Substitutions in a minibinder against a bacterial ubiquitin Mut7-C domain-containing protein

Target sequence, possibly a single domain of the protein: MALRLMLAATLRRYIPGYNGETGYEVSVEQASTVRDLCRQLRVPEKEVKLIMIDGVAAGWDSILTGNERVALFPPIGGG

Starting sequence of the 83-residue minibinder: DFSGLSELNRRRVRSAILIARHAGRALRANAGDPRASREALQQADEGTQWIVSQLRNSGLSEDELDRITAALFRRVRDILLAQ

Co-folded model of the target and the binder:
Amino acid sequence: MALRLMLAATLRRYIPGYNGETGYEVSVEQASTVRDLCRQLRVPEKEVKLIMIDGVAAGWDSILTGNERVALFPPIGGG
Amino acid sequence: DFSGLSELNRRRVRSAILIARHAGRALRANAGDPRASREALQQADEGTQWIVSQLRNSGLSEDELDRITAALFRRVRDILLAQ
């Protein structure tokens, strides 16, 4: 089972090989949070403004089972 | 516009609206910066299409999906143009 990560805009630079059409497939350890996922991927928390799981707004401490569709959106512009 | 949706799909529509509002705030904050403006519009479009894919996978009829998709993109556009 694999989590599908969709990254908006500048967040894509943290994932070499990111595919803009399919996103990025990643495995997470059991009971991982979104925070843990970002640590694993070396995405700084301050670079993420919105978190969505399976199309619903979520938070840093939301628990992942490893088969979700997760989308991350950065601050835009000088933000 | 969004009548008839399950509570989960109503939450998904609200999530798309949240993405559009995020992009709209960025358009106001970065007026006169074409790169930031392009990024904001791209995020709104990509985010809305991603939400539509979640709605499609939820079992809506094709007619419902078409109606909701059109309504959602119209709402997103209105939020972005309200600048």

The site on this bacterial ubiquitin Mut7-C domain-containing protein consisted of a largely hydrophobic strand surface (Met6, Leu50, Met52, Ala71 and Phe73) and its neighbouring loops. One loop ran from Asp54 to Ala57, and another carried Pro74, Ile76 and the terminal glycines. The target's Arg12, Lys49 and Arg69 added positive charge. All structures and effects on binding described here were computed, and none was measured.

The starting binder met this site with two helices. On helix 1, Ser15 and His22 hydrogen-bonded to the target's loop backbones, while Leu18 and Ile19 covered hydrophobic strand residues. On helix 2, Trp50 lay across the strands and Glu46 paired with target Arg12. Each round was compared with the parent sequence, meaning the best design up to that point.

Round 1. For this binder, H22D with Q43L was predicted to hinder binding. Binder His22 had rested against target Lys49, Leu50 and Ile76 and hydrogen-bonded to the Pro74 backbone. The shorter aspartate lost that bond and only grazed Lys49 and Ile76. On helix 2, Leu43 kept the glutamine's contacts with target Pro74 and Ile76 but lost Ala8. Removing the histidine ring was a plausible cause, although neither substitution was tried alone. The parent sequence was retained.

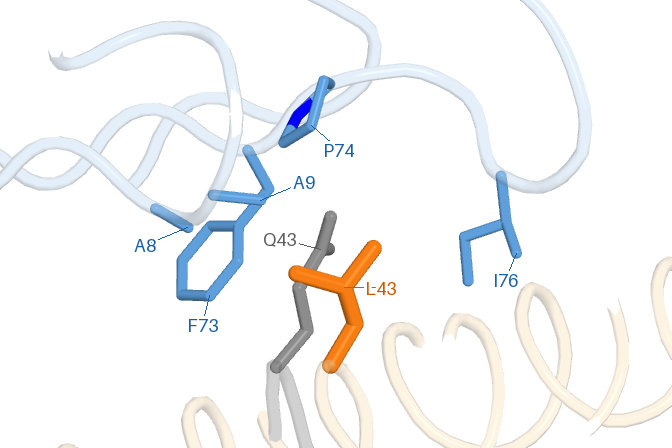
Q43L near target Ala8, Pro74 and Ile76, with the old side chain in gray, the new one in orange and target residues in blue. These views use one predicted model apiece and draw its polar contacts as dashes; some don't hold up in repeat predictions, and the text doesn't count them.

Round 2. The I19E and W50K variant, modelled with the target, was seemingly a much weaker binder and was discarded. In the parent sequence, Ile19 touched target Met52 and Phe73, and Trp50 spanned target Met6, Met52, Gly55, Arg69 and Ala71. The variant could not be placed reliably, so its contacts were unknown. Burying a charge costs favorable interactions with water, which probably made these side chains a poor match for such a nonpolar surface.

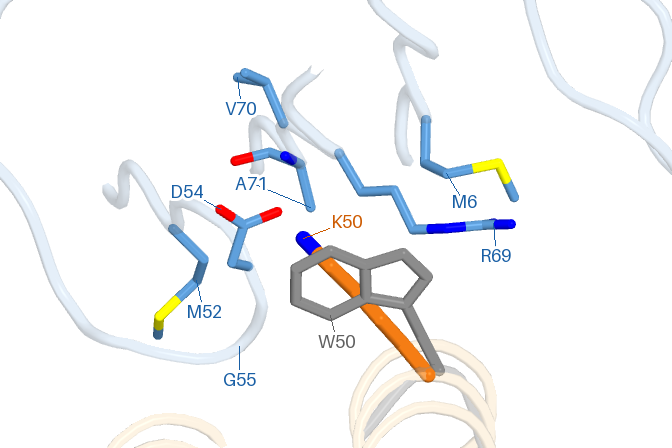
W50K, with the variant laid onto the earlier design's pose, near target Met6, Met52, Arg69 and Ala71.

Round 3. With N30A, the predicted interaction was essentially undisturbed. Asn30, in a binder loop, had only brushed target Ile76, Gly77 and Gly78, and alanine made no lasting contact. Binder Ala40 also lost its contact with target Ile76. The asparagine apparently contributed little, but removing it brought no gain, and the parent sequence stood.

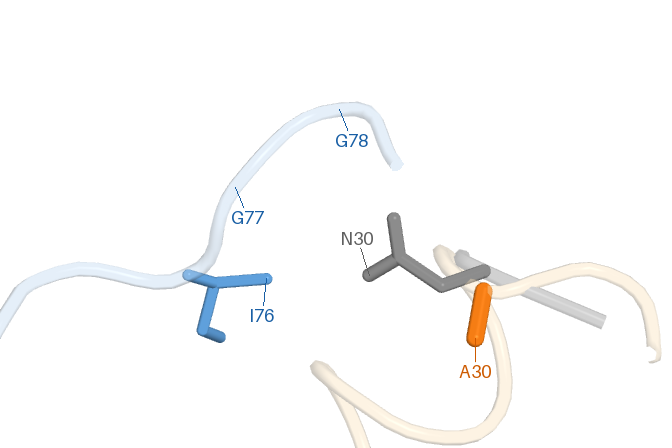
N30A beside target Ile76, Gly77 and Gly78.

Round 4. The predicted consequence of R12L with Q43Y was greatly weakened binding, and both were dropped. Binder Arg12, on helix 1, had hydrogen-bonded to the backbone of target Asp54 and leaned on Gly55, while binder Gln43 sat among target Ala8, Pro74 and Ile76. No dependable arrangement emerged for the variant. A leucine side chain cannot donate a hydrogen bond, and tyrosine may have been too bulky, so either could have been responsible.

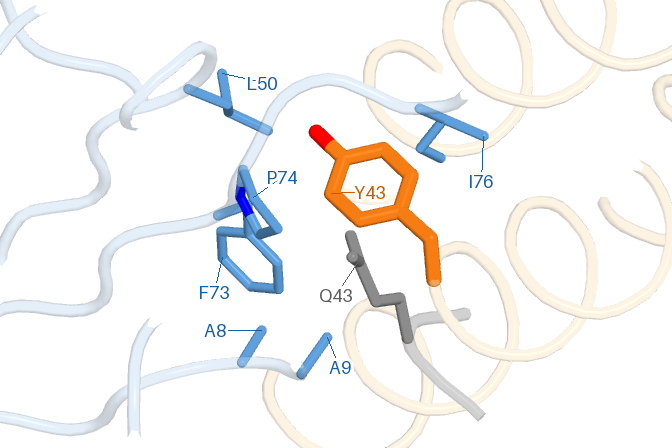
Q43Y among target Ala8, Phe73, Pro74 and Ile76.

Round 5. For this binder, A36V was predicted to help binding greatly. Ala36, on helix 2, had scarcely reached target Ile76 and Gly77, whereas valine settled against Gly77. Glycine leaves its backbone accessible, and valine's extra methyl groups plausibly closed a gap there, though the change in contacts was modest for so large a gain. The variant became the parent sequence.

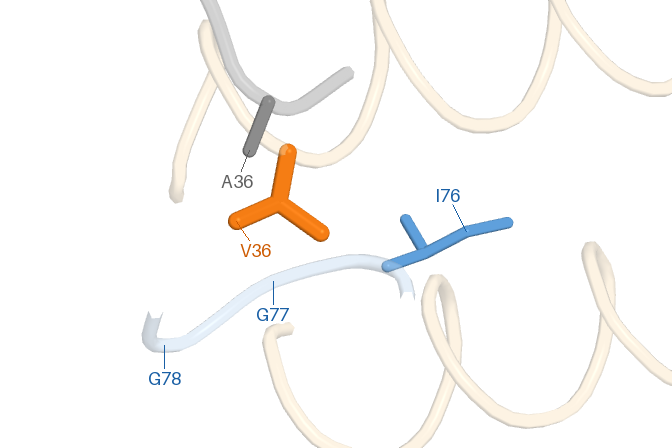
A36V beside target Ile76, Gly77 and Gly78.

Round 6. Modelled in complex with the target, the Q54Y variant seemed a weaker binder and was not kept. Binder Gln54, on helix 2, had touched target Asp54 and Gly55. Tyrosine kept both and reached Arg69, but binder Trp50 lost target Met52, Gly55 and Arg69 while gaining Phe73. The new ring may have displaced the tryptophan a helical turn away, which illustrates why a substitution's neighbours deserve inspection too.

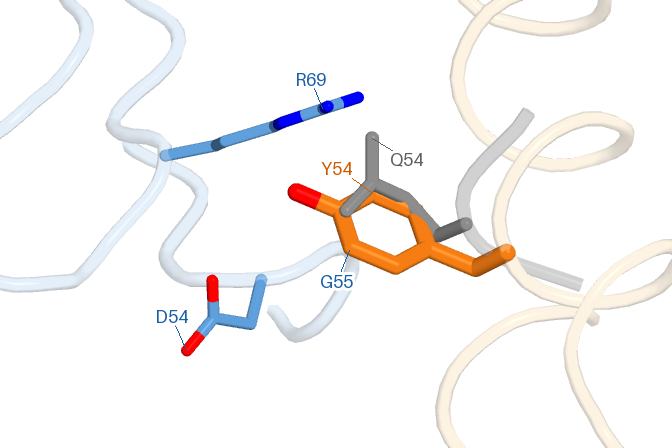
Q54Y near target Asp54, Gly55 and Arg69.

Round 7. Due to S15Q with A23Y, both on helix 1, the predicted interaction was severely undermined. Binder Ser15 had nestled against target Met52 and Val56, hydrogen-bonding to the backbones of Gly55 and Ala57, while binder Ala23 lay just within reach of target Ile76. The variant's placement was too uncertain to interpret. Both substitutions enlarged small residues and may have held the helix away from the target. Neither was carried forward.

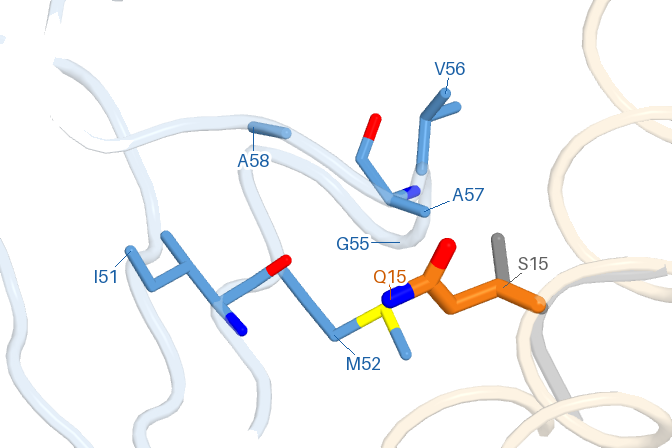
S15Q, with the variant laid onto the earlier design's pose, near target Met52, Gly55, Val56 and Ala57.

Round 8. The computed consequence of A40I was sharply weakened binding. Ala40, on helix 2, had sat directly against target Ile76, and with isoleucine there the binder found no convincing position on the target. The space probably accommodated little more than a methyl group, so the parent sequence kept its alanine.

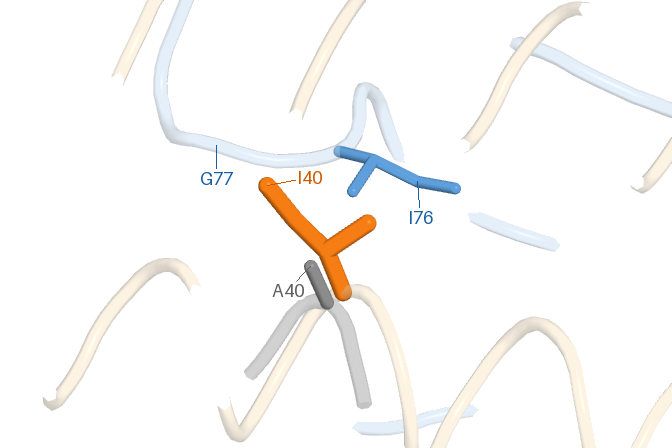
A40I next to target Ile76 and Gly77.

Round 9. For this binder, Q54E with D66R was predicted to help binding. Binder Glu54 kept the contacts with target Asp54 and Gly55 and formed a salt bridge with Arg69, which may have outweighed repulsion from the nearby Asp54. Position 66, on helix 3, had no persistent target contact before or after, and binder Val36 slipped off target Gly77. The salt bridge was the most visible explanation, but a contribution from D66R could not be excluded. Both substitutions entered the parent sequence.

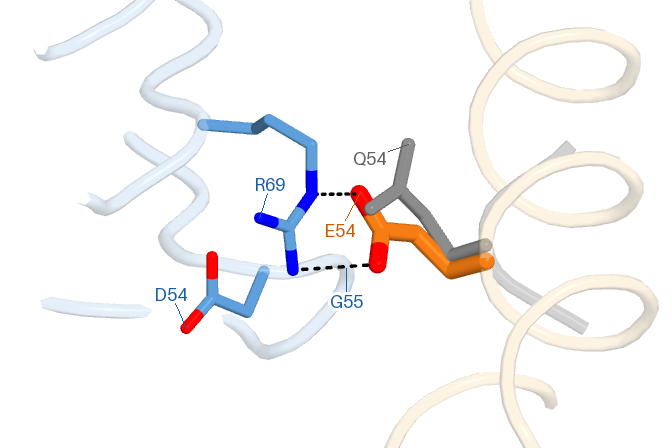
Q54E near target Asp54, Gly55 and Arg69.

Round 10. The R11Q variant, as modelled, was seemingly no different as a binder and was not adopted. Arginine and glutamine at this helix 1 position both lay against target Val56, suggesting that the contact needed no positive charge. Binder Val36 regained target Gly77 without evident benefit.

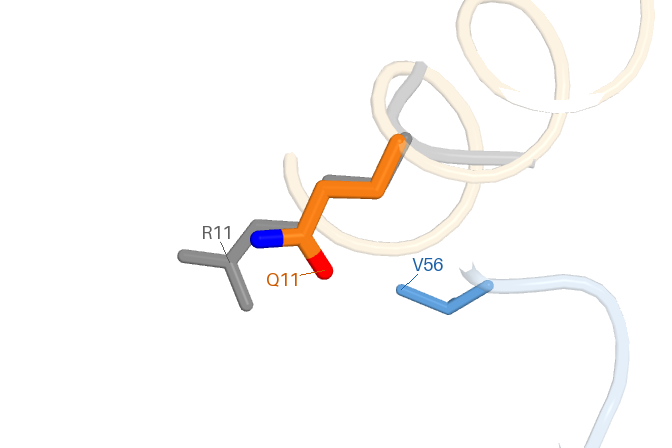
R11Q beside target Val56.

Round 11. After A23G, the computed interaction was largely undisturbed. Glycine, like alanine, only skimmed target Ile76, and binder Glu54 lost its contact with target Gly55. Glycine generally destabilizes helices, but this methyl group appeared to matter little to the interface. The parent sequence was unchanged.

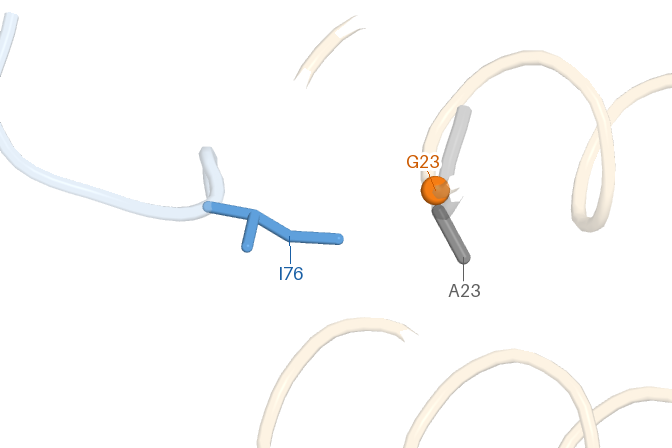
A23G beside target Ile76.

Round 12. The predicted consequence of A26E with W50E was much weaker binding, and the pair was rejected. On helix 1, Glu26 touched target Ile76 as alanine had. Binder Trp50 had covered target Met6, Arg69 and Ala71, whereas Glu50 met Met52 and Ala71 and formed a salt bridge with Arg69. Elsewhere, the hydrogen bond to target Pro74 passed from binder His22 to Gln43, and binder Ser15 and Glu39 lost target Val56 and Ile76, respectively. The new salt bridge apparently could not offset losing a broad ring and placing charges against hydrophobic residues.

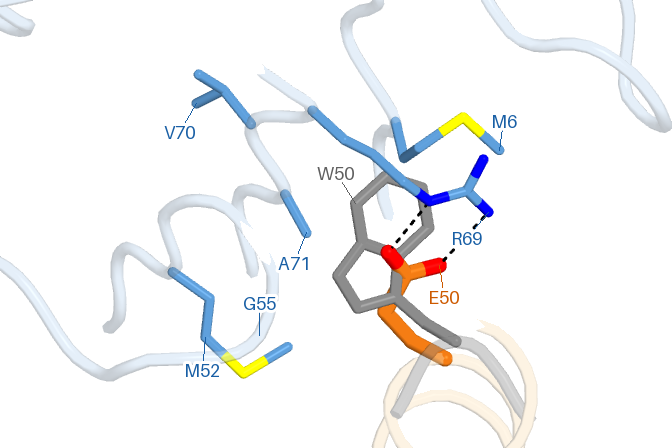
W50E among target Met6, Met52, Arg69 and Ala71.

Round 13. For this binder, E39M with A40V was predicted to hinder binding severely. Both helix 2 positions had rested on target Ile76. Val40 still did, but Met39 hardly reached it. Although binder Ser15 and Gln43 gained some contacts, Ser15 lost target Met52 and its hydrogen bond to Gly55, and binder Leu18 left target Leu50. Crowding at position 40 would agree with round 8, but E39M may have shared the blame. Neither was kept.

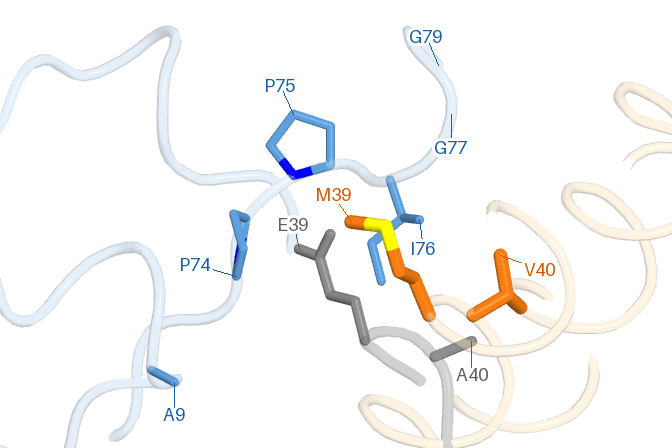
E39M and A40V near target Pro74, Pro75, Ile76 and Gly77.

Round 14. The R12F and R38K variant, modelled in the complex, appeared a far weaker binder and was set aside. Binder Phe12 lay against target Gly55 and Val56 but lacked arginine's hydrogen bond to the Asp54 backbone, and binder Ser15 lost target Val56. Position 38, on helix 2, made no stable target contact in either form. As in round 4, losing the arginine's hydrogen bond was a plausible cause, though it was not isolated.

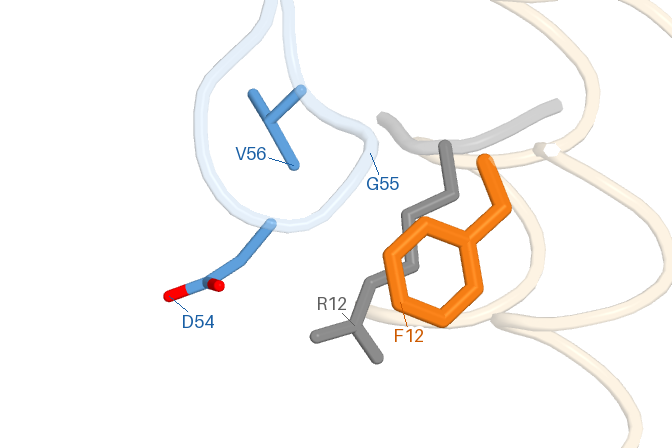
R12F beside target Asp54, Gly55 and Val56.

Round 15. Due to I51V with S53A, both on helix 2, the predicted interaction was reinforced. Binder Ile51 had touched target Gly55, while the smaller valine met Met52, a natural hydrophobic partner. Position 53 engaged the target in neither form, although alanine generally favors a helix more than serine does. Binder Val36 touched target Gly77 again, and binder Ser15 gained packing against target Ala57 while losing Met52 and its hydrogen bond to Gly55. The binder may have settled into a better fit, with the credit undivided between the substitutions. Both were carried forward.

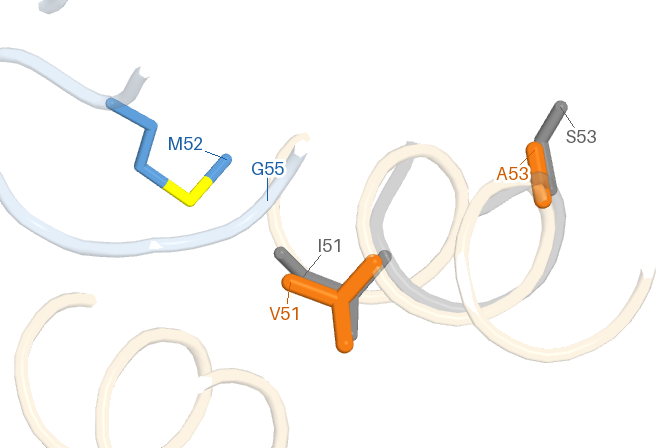
I51V and S53A with target Met52 and Gly55.

Round 16. The expected consequence of A26E with E54W was greatly weakened binding, so the parent sequence stood. Binder Glu26 again placed a charge against target Ile76. Binder Trp54 touched target Asp54, Gly55 and Arg69 but gave up the salt bridge, while binder Ser15 recovered its hydrogen bond to target Gly55. A poor fit for aromatic rings at position 54 would agree with round 6, although A26E could also have contributed.

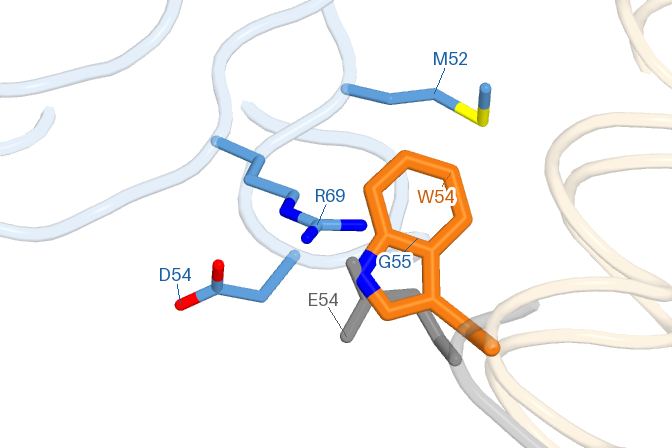
E54W near target Met52, Asp54, Gly55 and Arg69.

The best design overall came from round 15. It carried A36V, I51V, S53A, Q54E and D66R, had a confidently modelled interface, and was predicted to bind far better than the starting design.

Final sequence: DFSGLSELNRRRVRSAILIARHAGRALRANAGDPRVSREALQQADEGTQWVVAELRNSGLSEDELRRITAALFRRVRDILLAQ

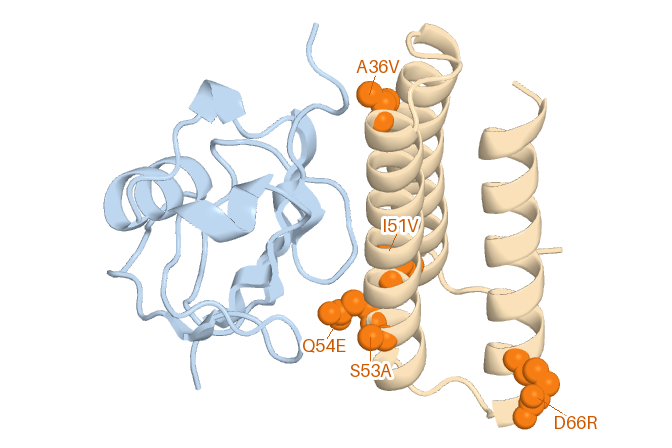
The whole final complex, with the target in pale blue, the binder in pale orange and the side chains that differ from the start as orange spheres.

Against this target, the predictions favored hydrophobic cover for the strands. Binder Leu18 met target Leu50, Ile19 met target Met52 and Phe73, Val51 met target Met52, and Trp50 spread over a patch including target Met6, Met52, Ala71 and Phe73. Around this core they favored polar side chains able to hydrogen-bond to loop backbones: binder Arg12 to target Asp54, a small Ser15 to target Ala57, and His22 and Gln43 to target Pro74. Binder Glu46 and Glu54 supplied acidic partners for target Arg12 and Arg69, respectively.

Near the target's tail, the predictions favored closely matched sizes. Binder Ala26, Glu39 and Ala40 surrounded target Ile76, and valine at position 36, the only substitution to improve predicted binding on its own, reached target Gly77. Binder positions 11, 23 and 30 tolerated the smaller residues tried. The predictions argued against extra bulk at position 40 and aromatic rings at 54. Less certainly, because the evidence came from paired substitutions, they also disfavored charges at 19, 26 and 50, and replacing the hydrogen-bonding residues at 12, 15, 22 and 43.